Interviewer: What surface does this nanobody cover on its target, the probable Fe(2+)-trafficking protein?

The target sequence: MKKIYCMKLQKQLEGFDESPFPGPIGQKILKHISKKAWQMWLDRQVMLINEYQLNTFDPKAQTFLKEQMETFLFSKDQEPPPPPGYTETKKNK

The starting binder: QVQLVESGGGLVQAEGSLRLSCLVSGDTFNLALLGWYRQAPGKQREFVARIDMFGGTNYADSVRGRFTISKDNSKKTLYLQMGSLQPEDTAVYYCRLNSVDVYWGQGTQVTVSS

The predicted pose of the binder on its target:
């Protein structure tokens, strides 16, 4: 079980043996993103889908969610604007 | 606990078609990177196709245009439609789920006779 320095959470945490996402972004996730941070993104993705009523088969929704993923994981600013229910829905994660 | 069960393999003539299914138990299906891999006798397991949580698909060059990956979120089932099958496609086909952790199915044999 390999620890990596998680860029999102800024500490040493368990990383991935194989990236959970394909392509160049997937390689960046493999190198810099912990399993914990990825789970936080998965939880955020559910919230975004529900709050904006996104159809995940719609290319515009797919593009929006992919952009939100990149911003969430890698932006120094940590913001897209959160949906109204954004406050700490899964604290123990 | 995540379990993956492949089905739909069998013996088929060259140029034939098969549809593989992978039934997934557990709650991670909708948010996971899902894929098909295959392993021919004496070879390393190799990537065939994947579908990501945003609907993007990728295929190995050897199957592009002949195979189609799809999923049904309500049935928690991943599919691989295989057309124009050739003897070189003979392998055990494995379903793979990657969310936070990676899970593999047991495999289903596909045999393409000439």
């Amino acid at each position: 079980m390999k620890k990596i320095y998680c860029m999102k959470l800024q500490k040493q945490l368990e990383g991935f043996d194989e990236s959970p996402f394909p392509g160049p972004i997937g390689q960046k996730i493999l190198k810099h993103i912990s399993k914990k941070a990825w789970q936080m993104w998965l939880d955020r993705q559910v919230m975004l889908i529900n709050e904006y009523q996104l159809n995940t088969f719609d290319p515009k929704a797919q593009t929006f969610l992919k952009e939100q993923m990149e911003t969430f994981l890698f932006s120094k600013d940590q913001e897209p604007p959160p949906p109204p229910g954004y406050t700490e829905t899964k604290k123990n994660k | 606990q995540v379990q993956l069960v492949e089905s739909g393999g069998g013996l088929v003539q060259a140029e034939g078609s098969l549809r593989l299914s992978c039934l997934v138990s557990g709650d991670t299906f909708n948010l996971a990177l899902l894929g098909w891999y295959r392993q021919a006798p004496g070879k390393q397991r190799e990537f065939v196709a994947r579908i990501d949580m945003f609907g993007g698909t990728n295929y190995a060059d050897s199957v592009r245009g002949r195979f189609t990956i799809s999923k049904d979120n309500s049935k928690k089932t991943l599919y691989l439609q295989m057309g124009s099958l050739q003897p070189e496609d003979t392998a055990v086909y494995y379903c793979r789920l990657n969310s936070v952790d990676v899970y593999w199915g047991q495999g289903t044999q596909v045999t393409v006779s000439s």

Designer: It covers a target loop containing P20, F21 and P22, and neighbouring helices bearing W38, L42 and L65. Beside this largely hydrophobic patch, target E18 and K35 form salt bridges with binder R96 and D101. Numbering is sequential along each chain, not an antibody scheme. All structures and binding changes here are computed, and none is confirmed by measurement.

Interviewer: The best design so far is our reference. The first candidate changes T to S at position 28 in CDR1 and S to D at 99 in CDR3. What happens?

Designer: The modelled interaction gets stronger, and both edits are kept. Position 28 has no lasting target contact either way, and 99 retains its backbone hydrogen bond to target W38. These contacts don't explain the gain.

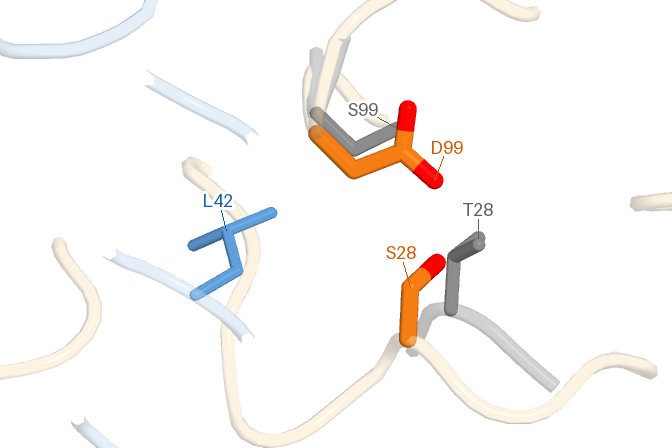
S to D at 99 and T to S at 28 are shown with target L42, old side chains in gray, new in orange and target residues in blue. These views use one predicted model apiece and draw its polar contacts as dashes; the discussion ignores those that don't recur across predictions.

Interviewer: What about F to W at 54 and G to D at 55, in CDR2?

Designer: A large predicted loss. Binder F54 lies against target F21, Q62, L65, K66 and M69. In the candidate the binder shifts, its W54 meets target R44, M47 and L48 instead, and position 55 loses a faint contact with target Q62. The larger ring may not fit, though the new aspartate could also be responsible.

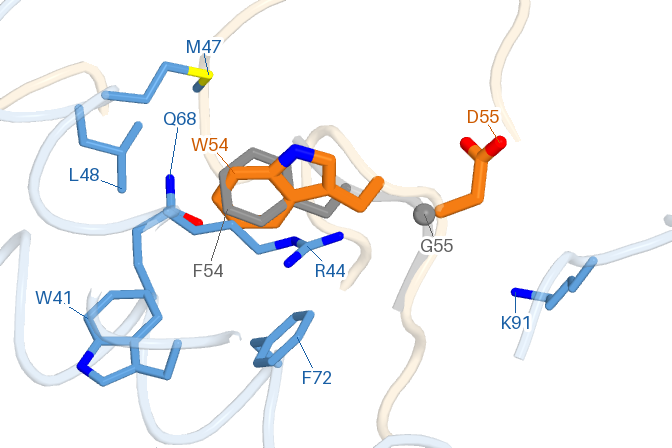
F to W at 54 and G to D at 55 appear with target R44, M47 and L48, the old binder laid onto the new pose.

Interviewer: And F to A at 54 with G to A at 55?

Designer: The modelled interaction gets much weaker. The binder has no reliable placement, so new contacts can't be read. Alanine probably leaves empty the hydrophobic space that the phenyl ring filled.

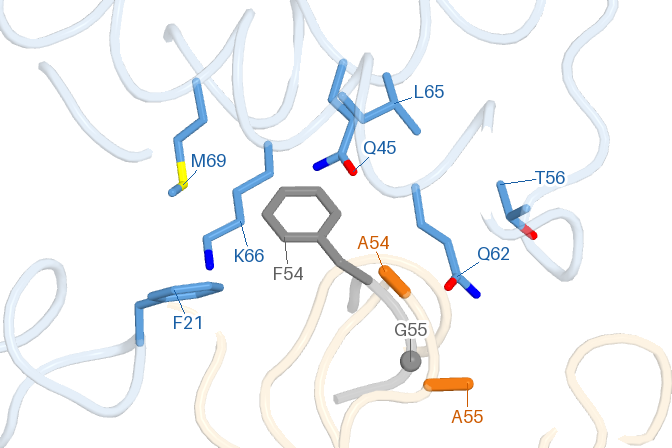
F to A at 54 and G to A at 55 are overlaid on the earlier pose, with target F21, Q62 and L65.

Interviewer: Next is L to V at 31 in CDR1, with N to R at 58 in CDR2.

Designer: Predicted binding falls sharply. Binder L31 reaches target L42, Q45 and V46, whereas the shorter valine misses V46. Position 58 stops grazing target P22, and binder L33 loses target F21. Thinner packing is a plausible cause, but neither edit is isolated.

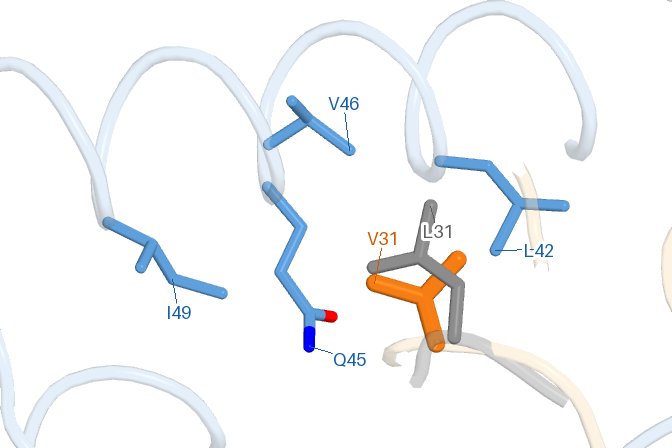
L to V at 31 is shown with target L42, Q45, V46 and I49.

Interviewer: In CDR3, what about N to L at 98 with D back to S at 99?

Designer: That pair gives a large predicted loss. Leucine stays against target P20 but lacks the asparagine's hydrogen bond to the backbone of target S19. Position 99 keeps its backbone bond. Elsewhere, binder L33 loses target F21 and P22, and binder R50 loses P22 too. The hold on this loop seems to loosen, through either edit or both.

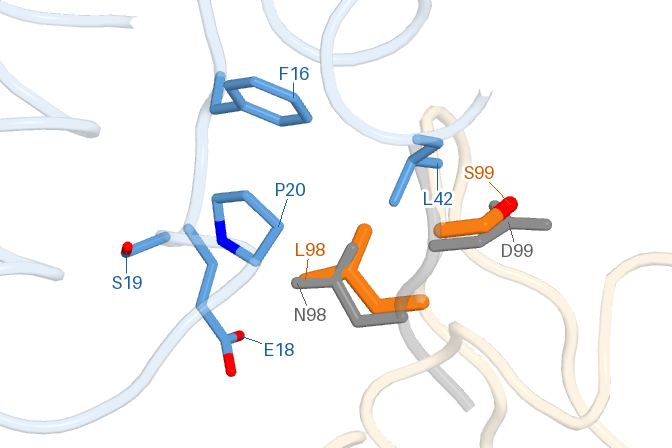
N to L at 98 and D to S at 99 appear with target S19, P20 and L42.

Interviewer: How does F to P at 54 fare with D to L at 99?

Designer: The modelled interaction is far weaker, with no dependable binding arrangement. Proline removes the aromatic ring and constrains a backbone that hydrogen-bonds to target Q62, either of which could matter. The edit at 99 may contribute.

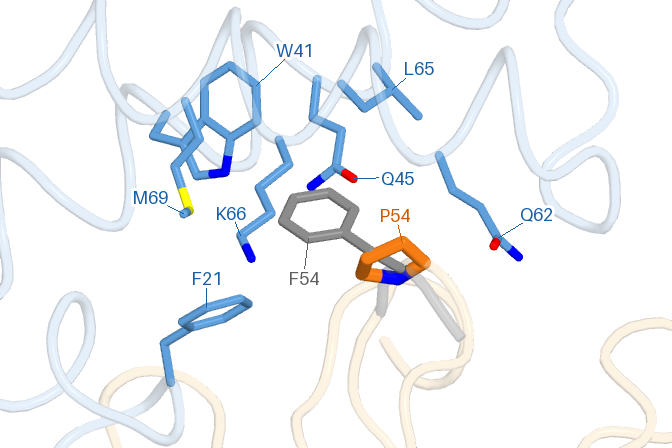
F to P at 54 is laid onto the earlier pose, with target F21, Q62, L65 and M69.

Interviewer: And N to G at 98 with D to S at 99?

Designer: A large loss is predicted, and the binder's position becomes uncertain. Glycine removes the side chain that met target S19 and P20 and may make CDR3 floppier, but its effect can't be separated from the serine's.

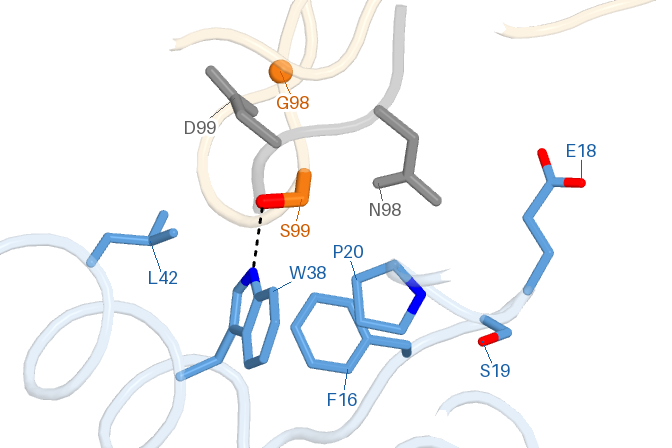
N to G at 98 and D to S at 99 are drawn with target S19, P20 and W38.

Interviewer: What comes of N to R at 30 in CDR1 and G to T at 56 in CDR2?

Designer: A predicted gain, and this becomes the reference. Neither old residue had a steady contact. Binder R30 now brushes target I49, L54 and T56, while the new threonine stays out of contact. Binder L31 moves from target L42, Q45 and V46 to I49, and binder M53 gains target Q45 and T56. That repacking may matter more than the arginine's light touch.

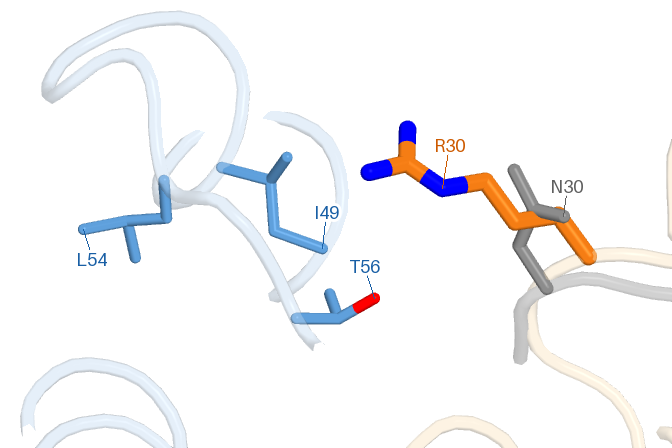
N to R at 30 is shown with target I49, L54 and T56.

Interviewer: Now L to V at 33 in CDR1, with F to P at 54?

Designer: The modelled interaction weakens greatly, leaving no trustworthy pose. In the reference, binder L33 covers target P20, F21 and P22, and binder F54 also meets F21. Shrinking both probably strips away the hydrophobic cover around that ring.

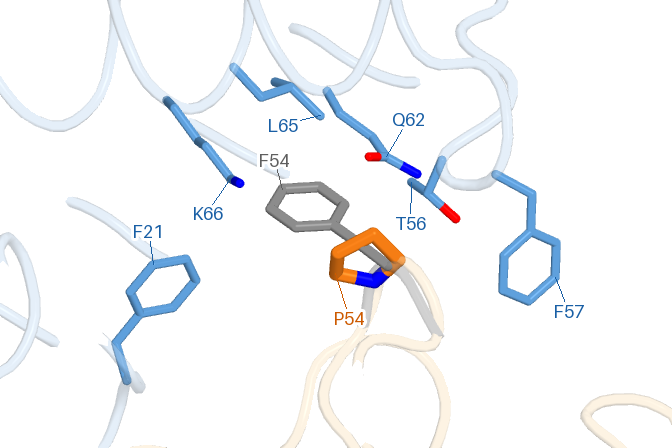
F to P at 54 is overlaid on the earlier pose, with target F21, T56, Q62 and L65.

Interviewer: What does D to W at 52 in CDR2 do alone?

Designer: It brings a large predicted loss. Aspartate rests against target P22, while tryptophan spreads across P20 to P22 and hydrogen-bonds to the target's S19 backbone. Other contacts appear, including a salt bridge from binder R50 to target E18. But binder L33 loses target P20, binder M53 loses target T56, and binder F54 loses its backbone bond to target Q62. The bulk seems to displace contacts worth more than those it adds.

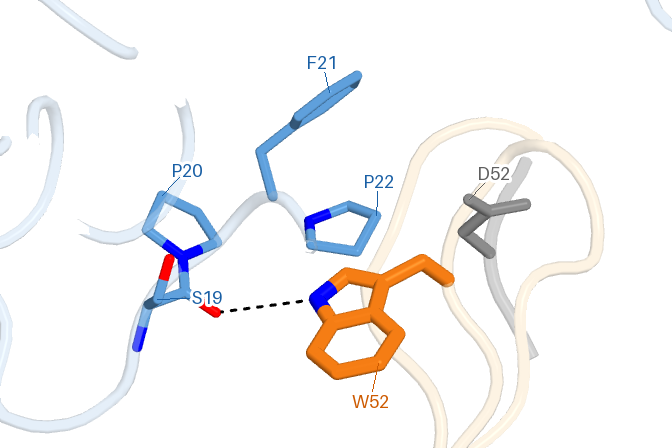
D to W at 52 appears with target S19, P20, F21 and P22.

Interviewer: And L to W at 33 with D to T at 52?

Designer: Much weaker in the model, with no clear placement. Both positions face target P22, where a bulky ring and a branched threonine may fit poorly against the stiff, proline-rich loop.

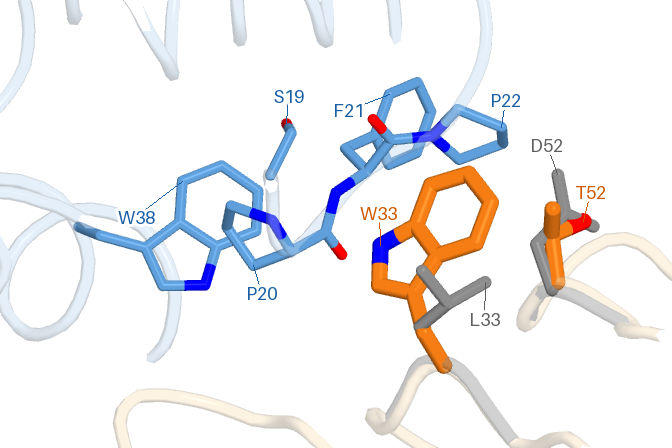
L to W at 33 and D to T at 52 are laid onto the earlier pose, with target P20, F21, P22 and W38.

Interviewer: What about R to F at 30?

Designer: The predicted loss is large. Phenylalanine keeps none of arginine's light contacts. Binder L31 slips from target I49 back to L42, and binder M53 loses target Q45 and T56. This partly undoes the earlier repacking, suggesting that the long, flexible arginine supports it from the rim.

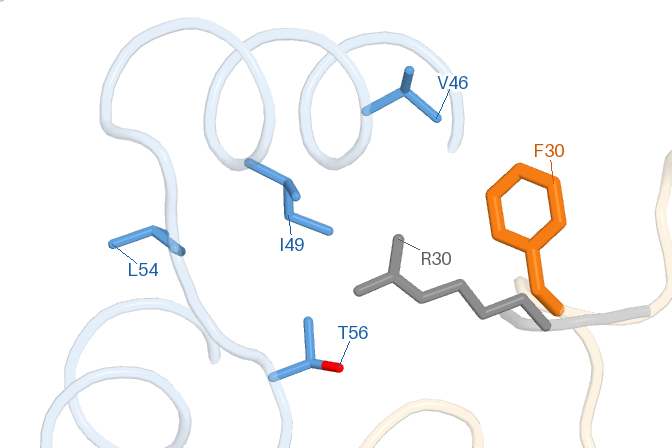
R to F at 30 is drawn with target V46, I49, L54 and T56.

Interviewer: The next candidate has L to H at 33 and D to N at 52.

Designer: Modelled binding drops steeply, and the pose is unresolved. Histidine puts a polar ring where leucine met target P20, F21 and P22, while asparagine removes a charge. Either could be costly.

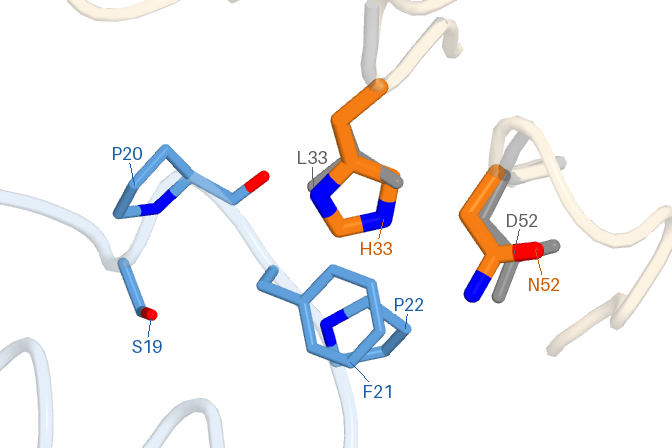
L to H at 33 and D to N at 52 are overlaid on the earlier pose, with target S19 through P22.

Interviewer: How about D to E at 52 with D to N at 99?

Designer: The modelled interaction gets far weaker. One edit lengthens the acid beside target P22, and the other neutralizes the residue whose backbone bonds to target W38. Without a reliable structure, the cause stays open.

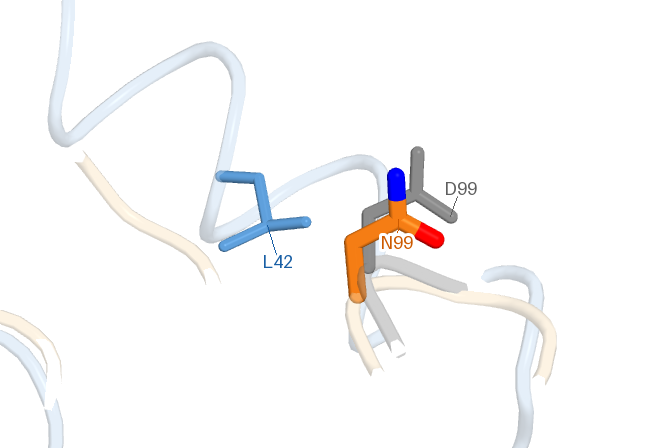
D to N at 99 is shown with target L42.

Interviewer: And N to L at 98 by itself?

Designer: The modelled interaction gets stronger, so leucine joins the reference. By now the asparagine touches target P20 without its earlier hydrogen bond, and leucine keeps that contact, plausibly as a better match for proline's nonpolar ring. Its earlier loss may therefore reflect the accompanying serine at 99 or the different reference.

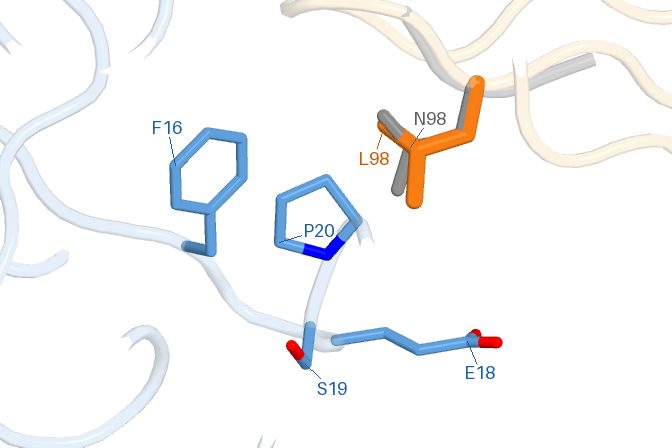
N to L at 98 appears with target F16, E18, S19 and P20.

Interviewer: What follows from F to L at 54 with D to N at 99?

Designer: A large predicted loss, without a settled pose. Leucine is hydrophobic but may not replace a flat ring among target F21, L65 and K66. The lost charge at 99 is another possible cause.

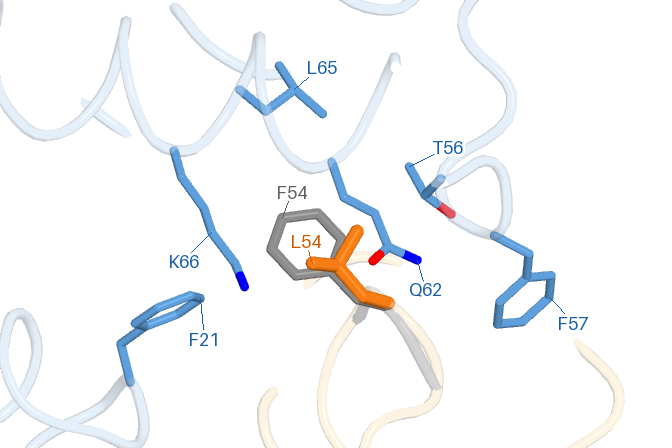
F to L at 54 is laid onto the earlier pose, with target F21, Q62, L65 and K66.

Interviewer: And D to W at 52 with L to K at 98?

Designer: Predicted binding is much weaker, and the binder can't be placed with confidence. Tryptophan at 52 was already unfavorable alone, and lysine brings a charge to the position facing nonpolar target P20.

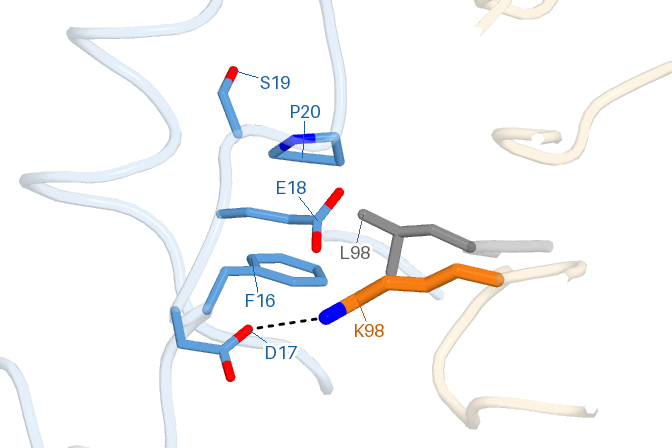
L to K at 98 is drawn with target F16 through P20.

Interviewer: What about D to E at 52 alone?

Designer: A large loss is predicted. Glutamate still meets target P22, but binder L31 loses target I49. With the charge unchanged, side-chain length appears to matter, although the contacts hardly explain so big an effect.

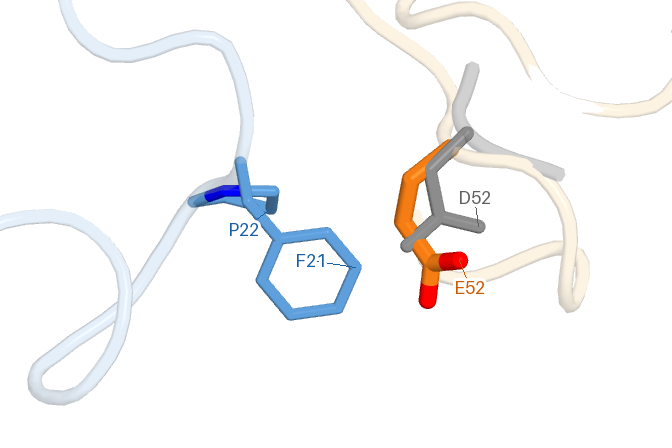
D to E at 52 is shown with target F21 and P22.

Interviewer: And N to S at 58?

Designer: The modelled interaction is essentially unchanged, and the reference stays. Neither side chain has a lasting target contact, which fits a neutral result.

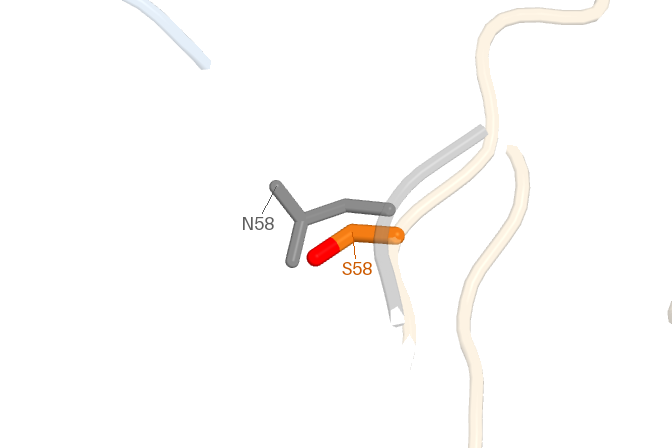
N to S at 58 is shown with no target residue close enough to draw.

Interviewer: Which design comes out best overall?

Designer: The one carrying T to S at 28, N to R at 30, G to T at 56, N to L at 98 and S to D at 99. Its interface is confidently modelled, with a large predicted gain over the start.

Its sequence: QVQLVESGGGLVQAEGSLRLSCLVSGDSFRLALLGWYRQAPGKQREFVARIDMFGTTNYADSVRGRFTISKDNSKKTLYLQMGSLQPEDTAVYYCRLLDVDVYWGQGTQVTVSS

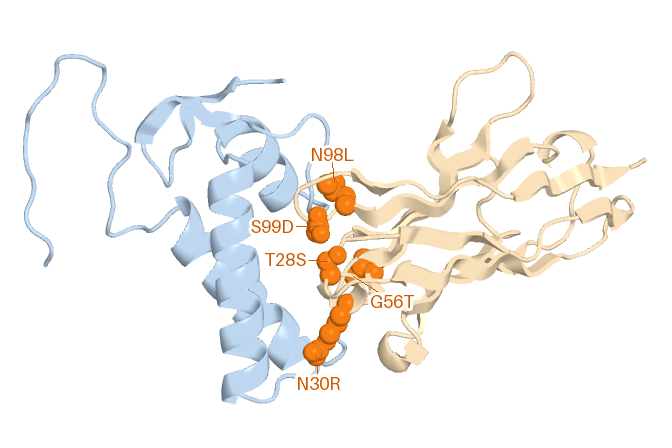
The final complex has the target in pale blue and the binder in pale orange, with side chains that differ from the start as orange spheres.

Interviewer: So what does this target want from a binder?

Designer: The predictions favor closely fitted hydrophobic side chains. Binder F54 sits among target F21, T56, Q62, L65 and K66, binder L33 and L98 cover target P20, and binder L31 meets target I49. Binder M53 lies against target Q45 and T56, binder V100 against target K35 and Q39, and framework K71 of the binder against target F57.

Around that packing, the favored design keeps salt bridges from binder R96 to target E18 and from binder D101 to target K35. It has arginine at 30, the short aspartate at 52, and aspartate at 99, though that last is never changed alone.

The predictions argue against phenylalanine at 30 and larger residues at 52, even ones that add contacts. Every candidate replacing binder L31, L33 or F54 also shows a large predicted loss. Those all involve paired edits, but keeping the three is the safer choice.